# Edits to a minibinder against a Bacteroides PIN domain

The binder covers a mostly helical surface on its target, a PIN domain from Bacteroides. Leucine, valine, alanine and phenylalanine give this surface its nonpolar patches, and polar and positively charged side chains lie among them.

Target sequence: MGNNCIDIRNYAPKSMDNFFFDNNIWVFLFCPIGNHDKSKQKIYSSFLQSVRQVNATIWINSLVISEFANVSIKLDYNLWKKNEVKEVSLETDLDYKQVYRKSQRYHDTVASICAAINQILVLCEKCTDNFNALNIQSILSHFIDIDFNDSYYIELCRHSSFKFVTDDKDFMNTSNNNIVILGNLKK

Starting sequence of the 68-residue minibinder: MKESKALEFAEEVFKQALKHPDLDVFFLPISANLSAIAWYGEEKITVDIYDPEEDKDFTFEFPYDAFQ

Backbone model:
Amino acid sequence: MGNNCIDIRNYAPKSMDNFFFDNNIWVFLFCPIGNHDKSKQKIYSSFLQSVRQVNATIWINSLVISEFANVSIKLDYNLWKKNEVKEVSLETDLDYKQVYRKSQRYHDTVASICAAINQILVLCEKCTDNFNALNIQSILSHFIDIDFNDSYYIELCRHSSFKFVTDDKDFMNTSNNNIVILGNLKK
Amino acid sequence: MKESKALEFAEEVFKQALKHPDLDVFFLPISANLSAIAWYGEEKITVDIYDPEEDKDFTFEFPYDAFQ
Repeated sequence: MGNNCIDIRNYAPKSMDNFFFDNNIWVFLFCPIGNHDKSKQKIYSSFLQSVRQVNATIWINSLVISEFANVSIKLDYNLWKKNEVKEVSLETDLDYKQVYRKSQRYHDTVASICAAINQILVLCEKCTDNFNALNIQSILSHFIDIDFNDSYYIELCRHSSFKFVTDDKDFMNTSNNNIVILGNLKK
Repeated sequence: MKESKALEFAEEVFKQALKHPDLDVFFLPISANLSAIAWYGEEKITVDIYDPEEDKDFTFEFPYDAFQ
């Protein structure tokens, strides 16, 4: 059981709130590549609208941007492979570096991802993290239970007093550092 | 880009947003590095376009029955 976990549908943003969105939220909202759960898109688009309506702040750091770019390009690569496997005889014809990255599809996809990142950055304030002040041993101690980046985001949110917004339920099983976590807590 | 061109994009974004009435926010890439976001209000959709090259924002509002 995570501390202070709130179903996002039950939280009304306040103008003084500071949110930090996990990458999976941005992927649901702005990644045009791949399949999206329509109910999750509705939930998170409603929350984003409510945040904007009260002019609360959404914080983002370089690690979230890196994750968004990498996840989005991997999704497109996997879709490209799936469609192209019907037409090739060798696995090397599906190579990421030698074939996909040299394709026009890759260049077009990168441009779309850059457009999405630019729009995300319009909605956000950039966080400098204060990495020197983060408790790295706390981050490492939770790594066995949750993804490393998620452990980092929890510590960042604790240090900066951000409310963490995520679709990942793994946080329900970790001790956390007295932060508010908002997510889809369906039963 | 010019405001008149941004309005052209905003009209298309609005028409696409109407195809997704179950959302409260709709994102559409327009071209390389250019995109729009549509906010679904009670009586209107607000379309924000960001031009990163010129660092310019454009905002347009459309009643739901626009272009009917």

All structures and binding changes described here are computational predictions, not experimental observations. Each variant makes one edit to the current lead, meaning the best design so far, and is compared with it.

## F27I

Binder F27, in the first strand, rests against target F30, A116 and Q119. Replacing it with isoleucine is predicted to destabilize the complex, so the starting design remains the current lead. The variant cannot be placed reliably on the target, which leaves its contacts unknown. A smaller, branched side chain probably cannot cover the surface that the flat ring spans.

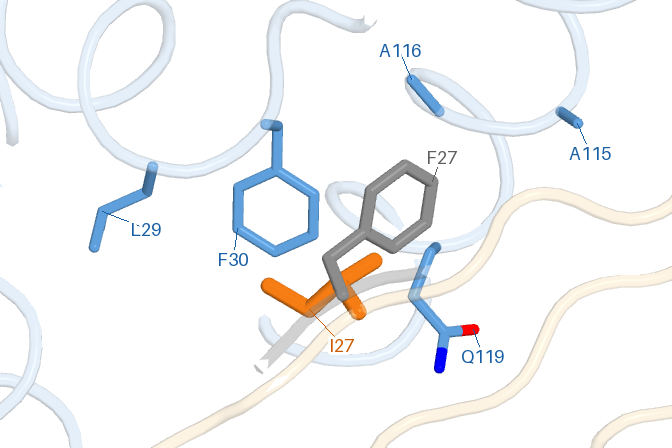
The F27I edit, with the old side chain in gray, the new one in orange, and target L29, F30, A115, A116 and Q119 in blue. These views use one predicted model apiece and draw its polar contacts as dashes; the discussion ignores those that don't recur across predictions.

## S31V

Valine replaces binder S31, a first-strand residue that only grazes target A115. The edit is computed to be unfavorable and is dropped. No dependable bound structure emerges. The position may need the small size or the hydroxyl group of serine, and valine has neither.

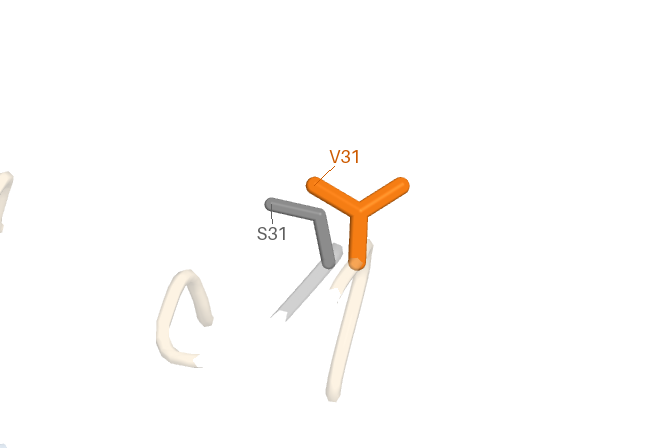
Close-up of the binder's S31V edit.

## L34F

In the second strand, binder L34 makes marginal contact with target A115 and is changed to phenylalanine. The predicted stability of the complex is essentially unchanged, and the current lead keeps its leucine. The ring is just as marginal against A115, which may explain the indifference. Elsewhere, binder D24 gains packing against target S45, and binder P29 against target S112, without a clear benefit.

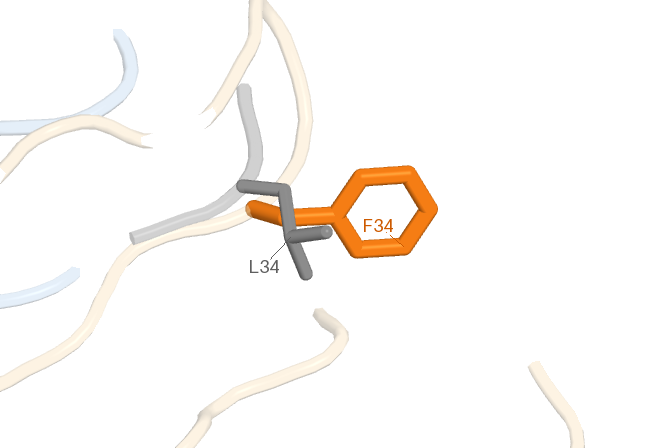
Close-up of the binder's L34F edit.

## W39Y

Binder W39 extends from the second strand across target L48, Q49, R52 and L123. Tyrosine in its place is predicted to destabilize the complex and is not kept. The bound arrangement is uncertain, but a likely explanation is that a single ring covers less of the two leucines and the arginine's hydrocarbon stem than tryptophan's fused rings do.

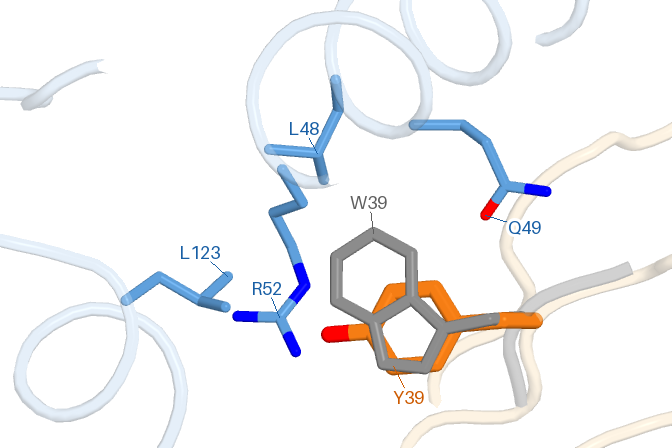
The W39Y edit beside target L48, Q49, R52 and L123.

## S31L

This variant puts leucine in place of binder S31, which lies at the fringe of target A115. The change is computed to be strongly unfavorable, and serine stays. There is no trustworthy structure from which to read new contacts. As with valine, added nonpolar bulk may disturb the local shape of the binder or its approach to the target.

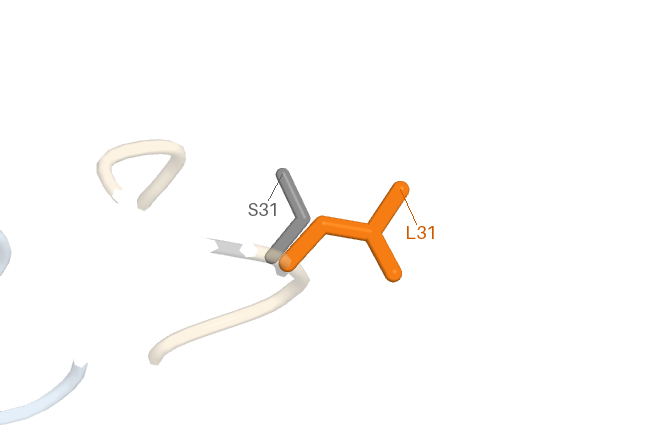
The binder's S31L edit in detail.

## L23W

Binder L23, a loop residue lying against target Q41, becomes tryptophan. This edit is predicted to destabilize the complex, leaving the current lead as it is. How the variant sits on the target is unresolved. The large, rigid ring could displace the loop, in which neighboring binder D24 forms a salt bridge with target K42 and hydrogen bonds with target S45, S46 and Q49.

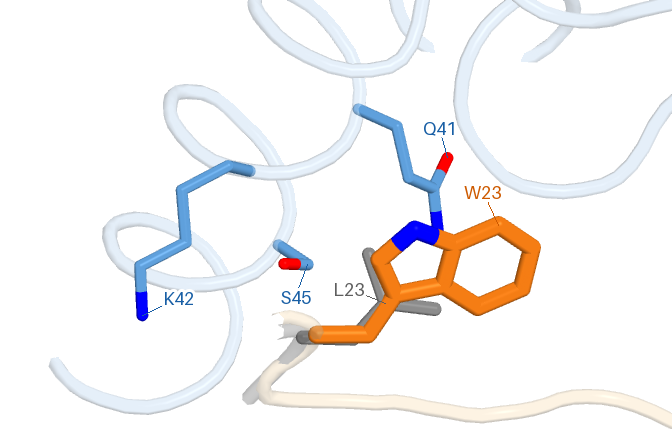
The L23W edit with target Q41, K42 and S45.

## A36G

Binder A36, in the second strand, has no persistent contact with the target, and glycine removes its methyl group. The edit is predicted to stabilize the complex, and this variant becomes the current lead. Glycine makes no lasting contact either, but binder P29 now meets target S112 and binder Y50 reaches target N118.

The effect is probably indirect: less bulk or a more pliable backbone may let the strands settle against the target. The P29 contact is unlikely to be the whole reason, since it also appears with L34F.

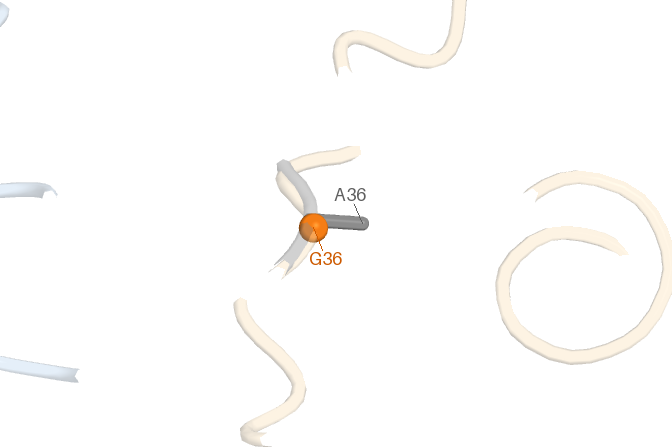
Close-up of the binder's A36G edit.

## Y40I

Isoleucine replaces binder Y40, a second-strand residue whose backbone forms a hydrogen bond with target Q49. The substitution is computed to be unfavorable and is set aside. The backbone bond survives, so the contacts do not explain the result. Tyrosine may help support the binder's own fold.

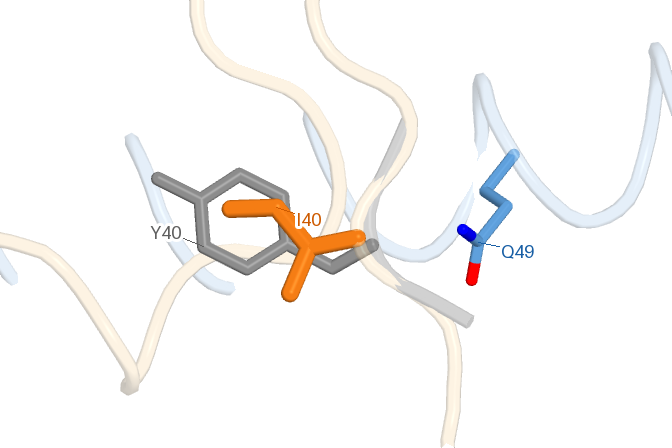
The Y40I edit next to target Q49.

## G36R

Binder G36, which makes no sustained contact with the target, is changed to arginine. Arginine is predicted to destabilize the complex greatly, so the current lead retains glycine. The variant has no well-defined binding mode. Glycine, alanine and arginine fare progressively worse as size increases, suggesting little room at this position, although arginine's charge could also matter.

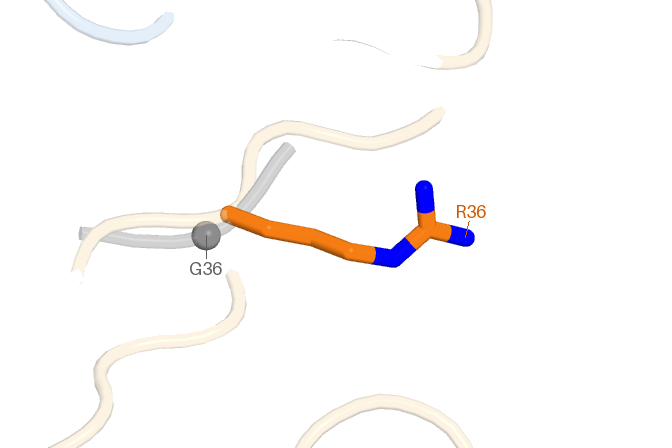
The binder's G36R edit in detail.

## S31I

Binder S31, still only brushing target A115, becomes isoleucine. The result is computed to be unfavorable, and the edit is not carried forward. I31 has no steady partner on the target, and binder S35 loses its packing against target A115. Valine, leucine and isoleucine all fall short of serine, consistent with a site that accommodates larger nonpolar groups poorly.

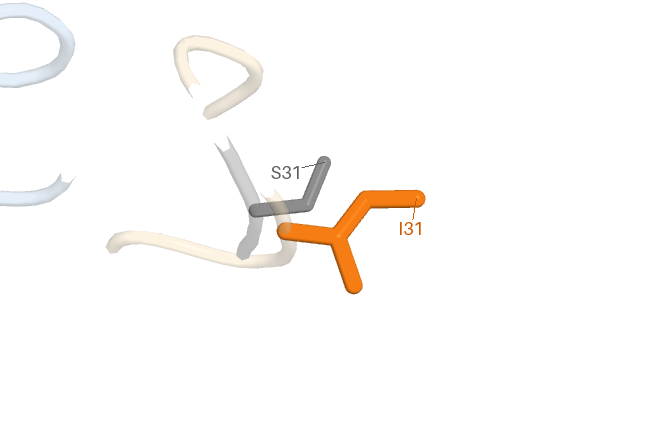
Close-up of the binder's S31I edit.

## D57I

In the fourth strand, binder D57 lies just within reach of target V122. Exchanging it for isoleucine is computed to be favorable, and the current lead now carries A36G and D57I. The contact with V122 remains slight, so new packing does not account for the gain. Removing a charge near a nonpolar target residue may help, as may isoleucine's greater preference for strand conformations.

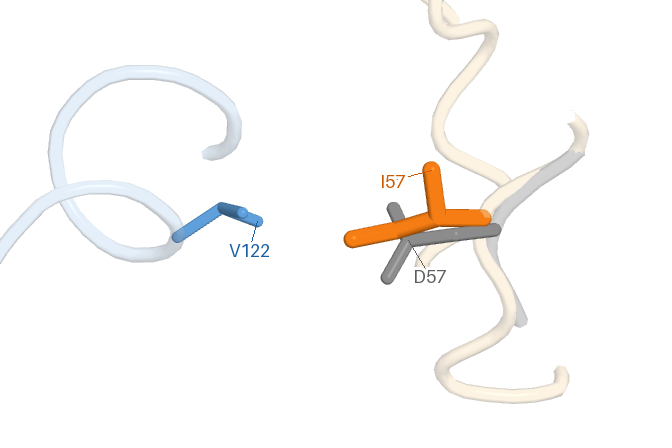
The D57I edit near target V122.

## Y50W

Binder Y50, in the third strand, lies against target N118 and V122 and is replaced by tryptophan. The larger ring is predicted to destabilize the complex, and tyrosine is retained. W50 touches the same target residues. The backbone of binder A32 gains a hydrogen bond to target N118, while binder S35 no longer packs against target A115. The extra bulk seems to shift nearby contacts without reaching any new partner itself.

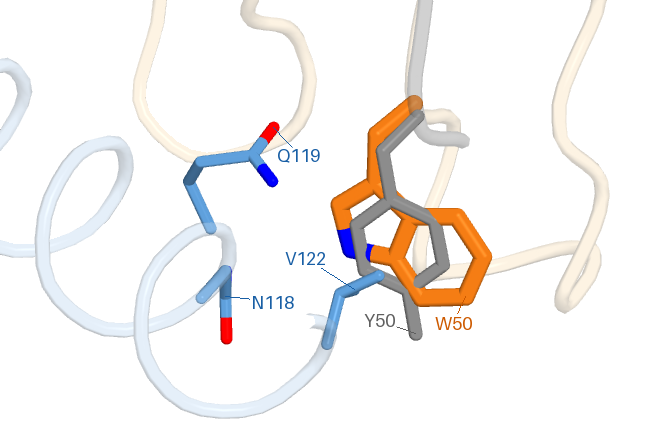
The Y50W edit with target N118, Q119 and V122.

## W39T

Threonine takes the place of binder W39, whose rings contact target L48, Q49, R52 and L123. This variant is computed to be highly unfavorable and is discarded. Its position on the target cannot be established. The penalty is heavier than that seen earlier for tyrosine, as might be expected if a short side chain leaves still more of the patch uncovered.

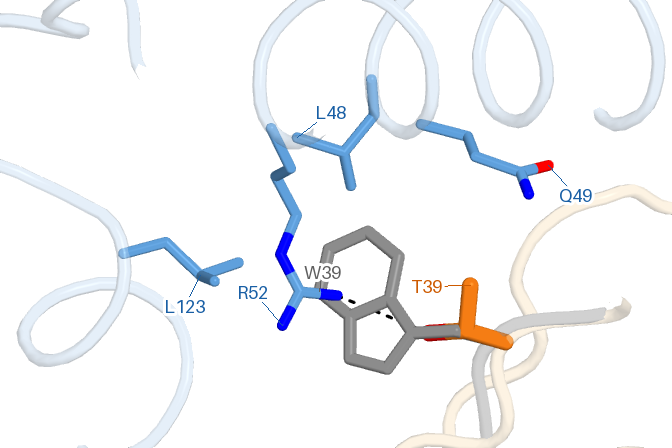
The W39T edit beside target L48, Q49, R52 and L123.

## P52A

Binder P52 sits in a loop against target N118 and is changed to alanine. The edit is predicted to stabilize the complex substantially, and it joins A36G and D57I in the current lead. A52 keeps the contact with N118. The backbone of binder A32 gains hydrogen bonds to the backbone of target A115 and to target N118, while binder S35 loses its packing against A115.

Releasing proline's constraint on the backbone may let the loops around binder positions 32 and 52 fit the target helix more closely. Y50W also gains the N118 bond and loses the S35 packing, so the bond between the two backbones is the contact that distinguishes this variant.

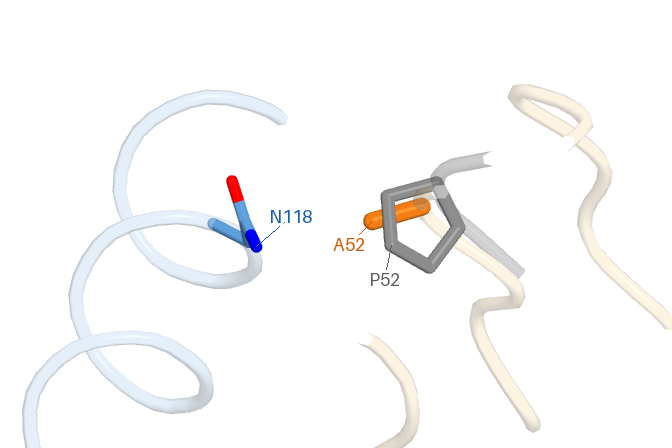
The P52A edit next to target N118.

## W39E

Glutamate replaces binder W39 over target L48, Q49, R52 and L123. The change is predicted to destabilize the complex severely, and tryptophan stays. E39 lies against target R52 and forms a salt bridge with it, but loses tryptophan's other partners. Binder D48 also loses its own salt bridge to R52, while binder S35 gains a hydrogen bond to target Q119.

In effect, one salt bridge is traded for another while the leucines lose their cover. Together with the tyrosine and threonine variants, this suggests that broad nonpolar packing is what the position supplies.

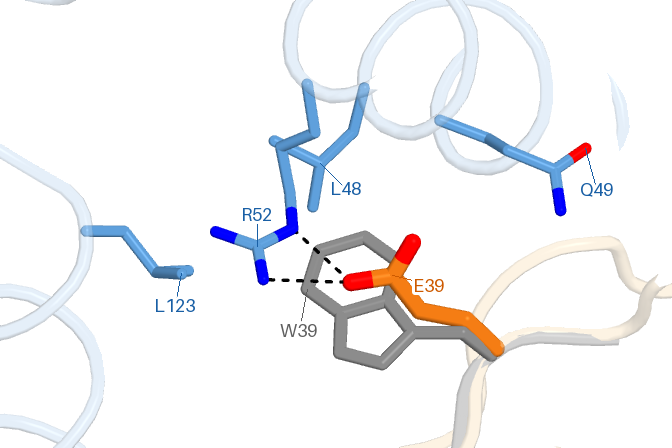
The W39E edit with target L48, Q49, R52 and L123.

## N33L

Binder N33, a loop residue in glancing contact with target N118, becomes leucine. This edit is computed to be very unfavorable, and the current lead stands. No reliable bound structure is obtained. Asparagine readily adopts turn conformations that suit leucine less well, so it may help position the adjacent binder A32 for hydrogen bonding.

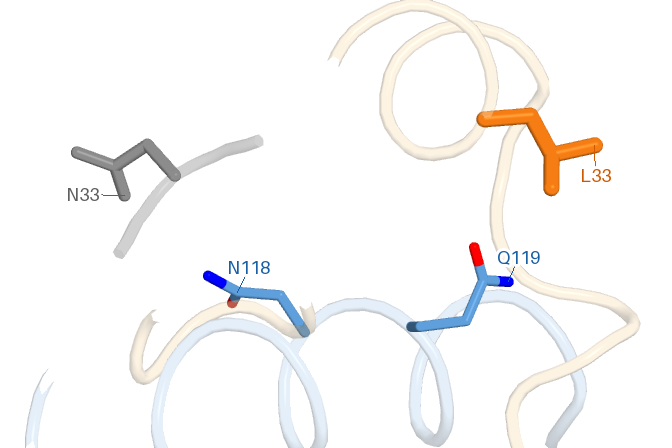
The N33L variant laid onto the earlier design's pose, with target N118 and Q119.

## The design with A36G, D57I and P52A

The best design overall has this sequence: MKESKALEFAEEVFKQALKHPDLDVFFLPISANLSGIAWYGEEKITVDIYDAEEDKIFTFEFPYDAFQ

Relative to the start, its three edits together are predicted to stabilize the complex greatly, and its interface is modelled with confidence. None of the edited residues acquires a new target partner, which suggests that they act largely through the binder's shape.

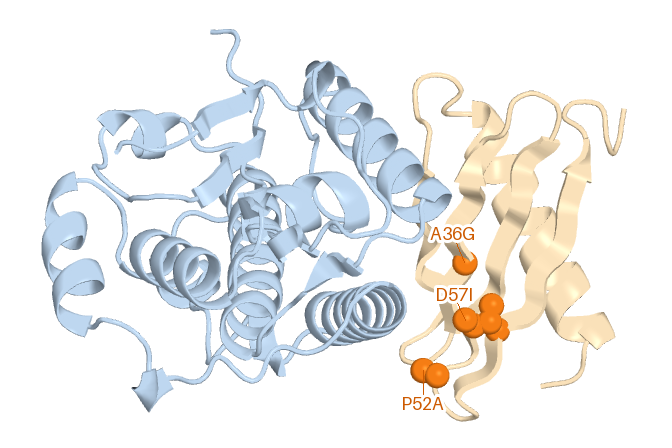
The whole final complex, with the target in pale blue, the binder in pale orange, and the side chains that differ from the start as orange spheres.

## What this target wants from a binder

The predictions favor an interface built on aromatic strand residues: binder F27 against target F30, A116 and Q119, binder W39 across target L48, Q49, R52 and L123, and binder Y50 against target N118 and V122. Fit appears to matter more than size alone, since smaller residues are disfavored at binder positions 27 and 39, and so is tryptophan at 23 and 50. Binder L23, V25, P29 and I37 add nonpolar packing, though of these only L23 is varied here.

Polar contacts complete the modelled interface. The acidic binder residues D24 and D48 pair with target K42 and R52, respectively. The backbone of binder Y40 bonds to target Q49, and that of binder A32 to target A115 and N118.

At the binder's supporting positions, the predictions favor glycine at 36, alanine at 52 and isoleucine at 57, with S31, N33 and Y40 retained. They argue against larger nonpolar residues at 31, leucine at 33 and arginine at 36, and against giving up the broad packing of W39 for a salt bridge.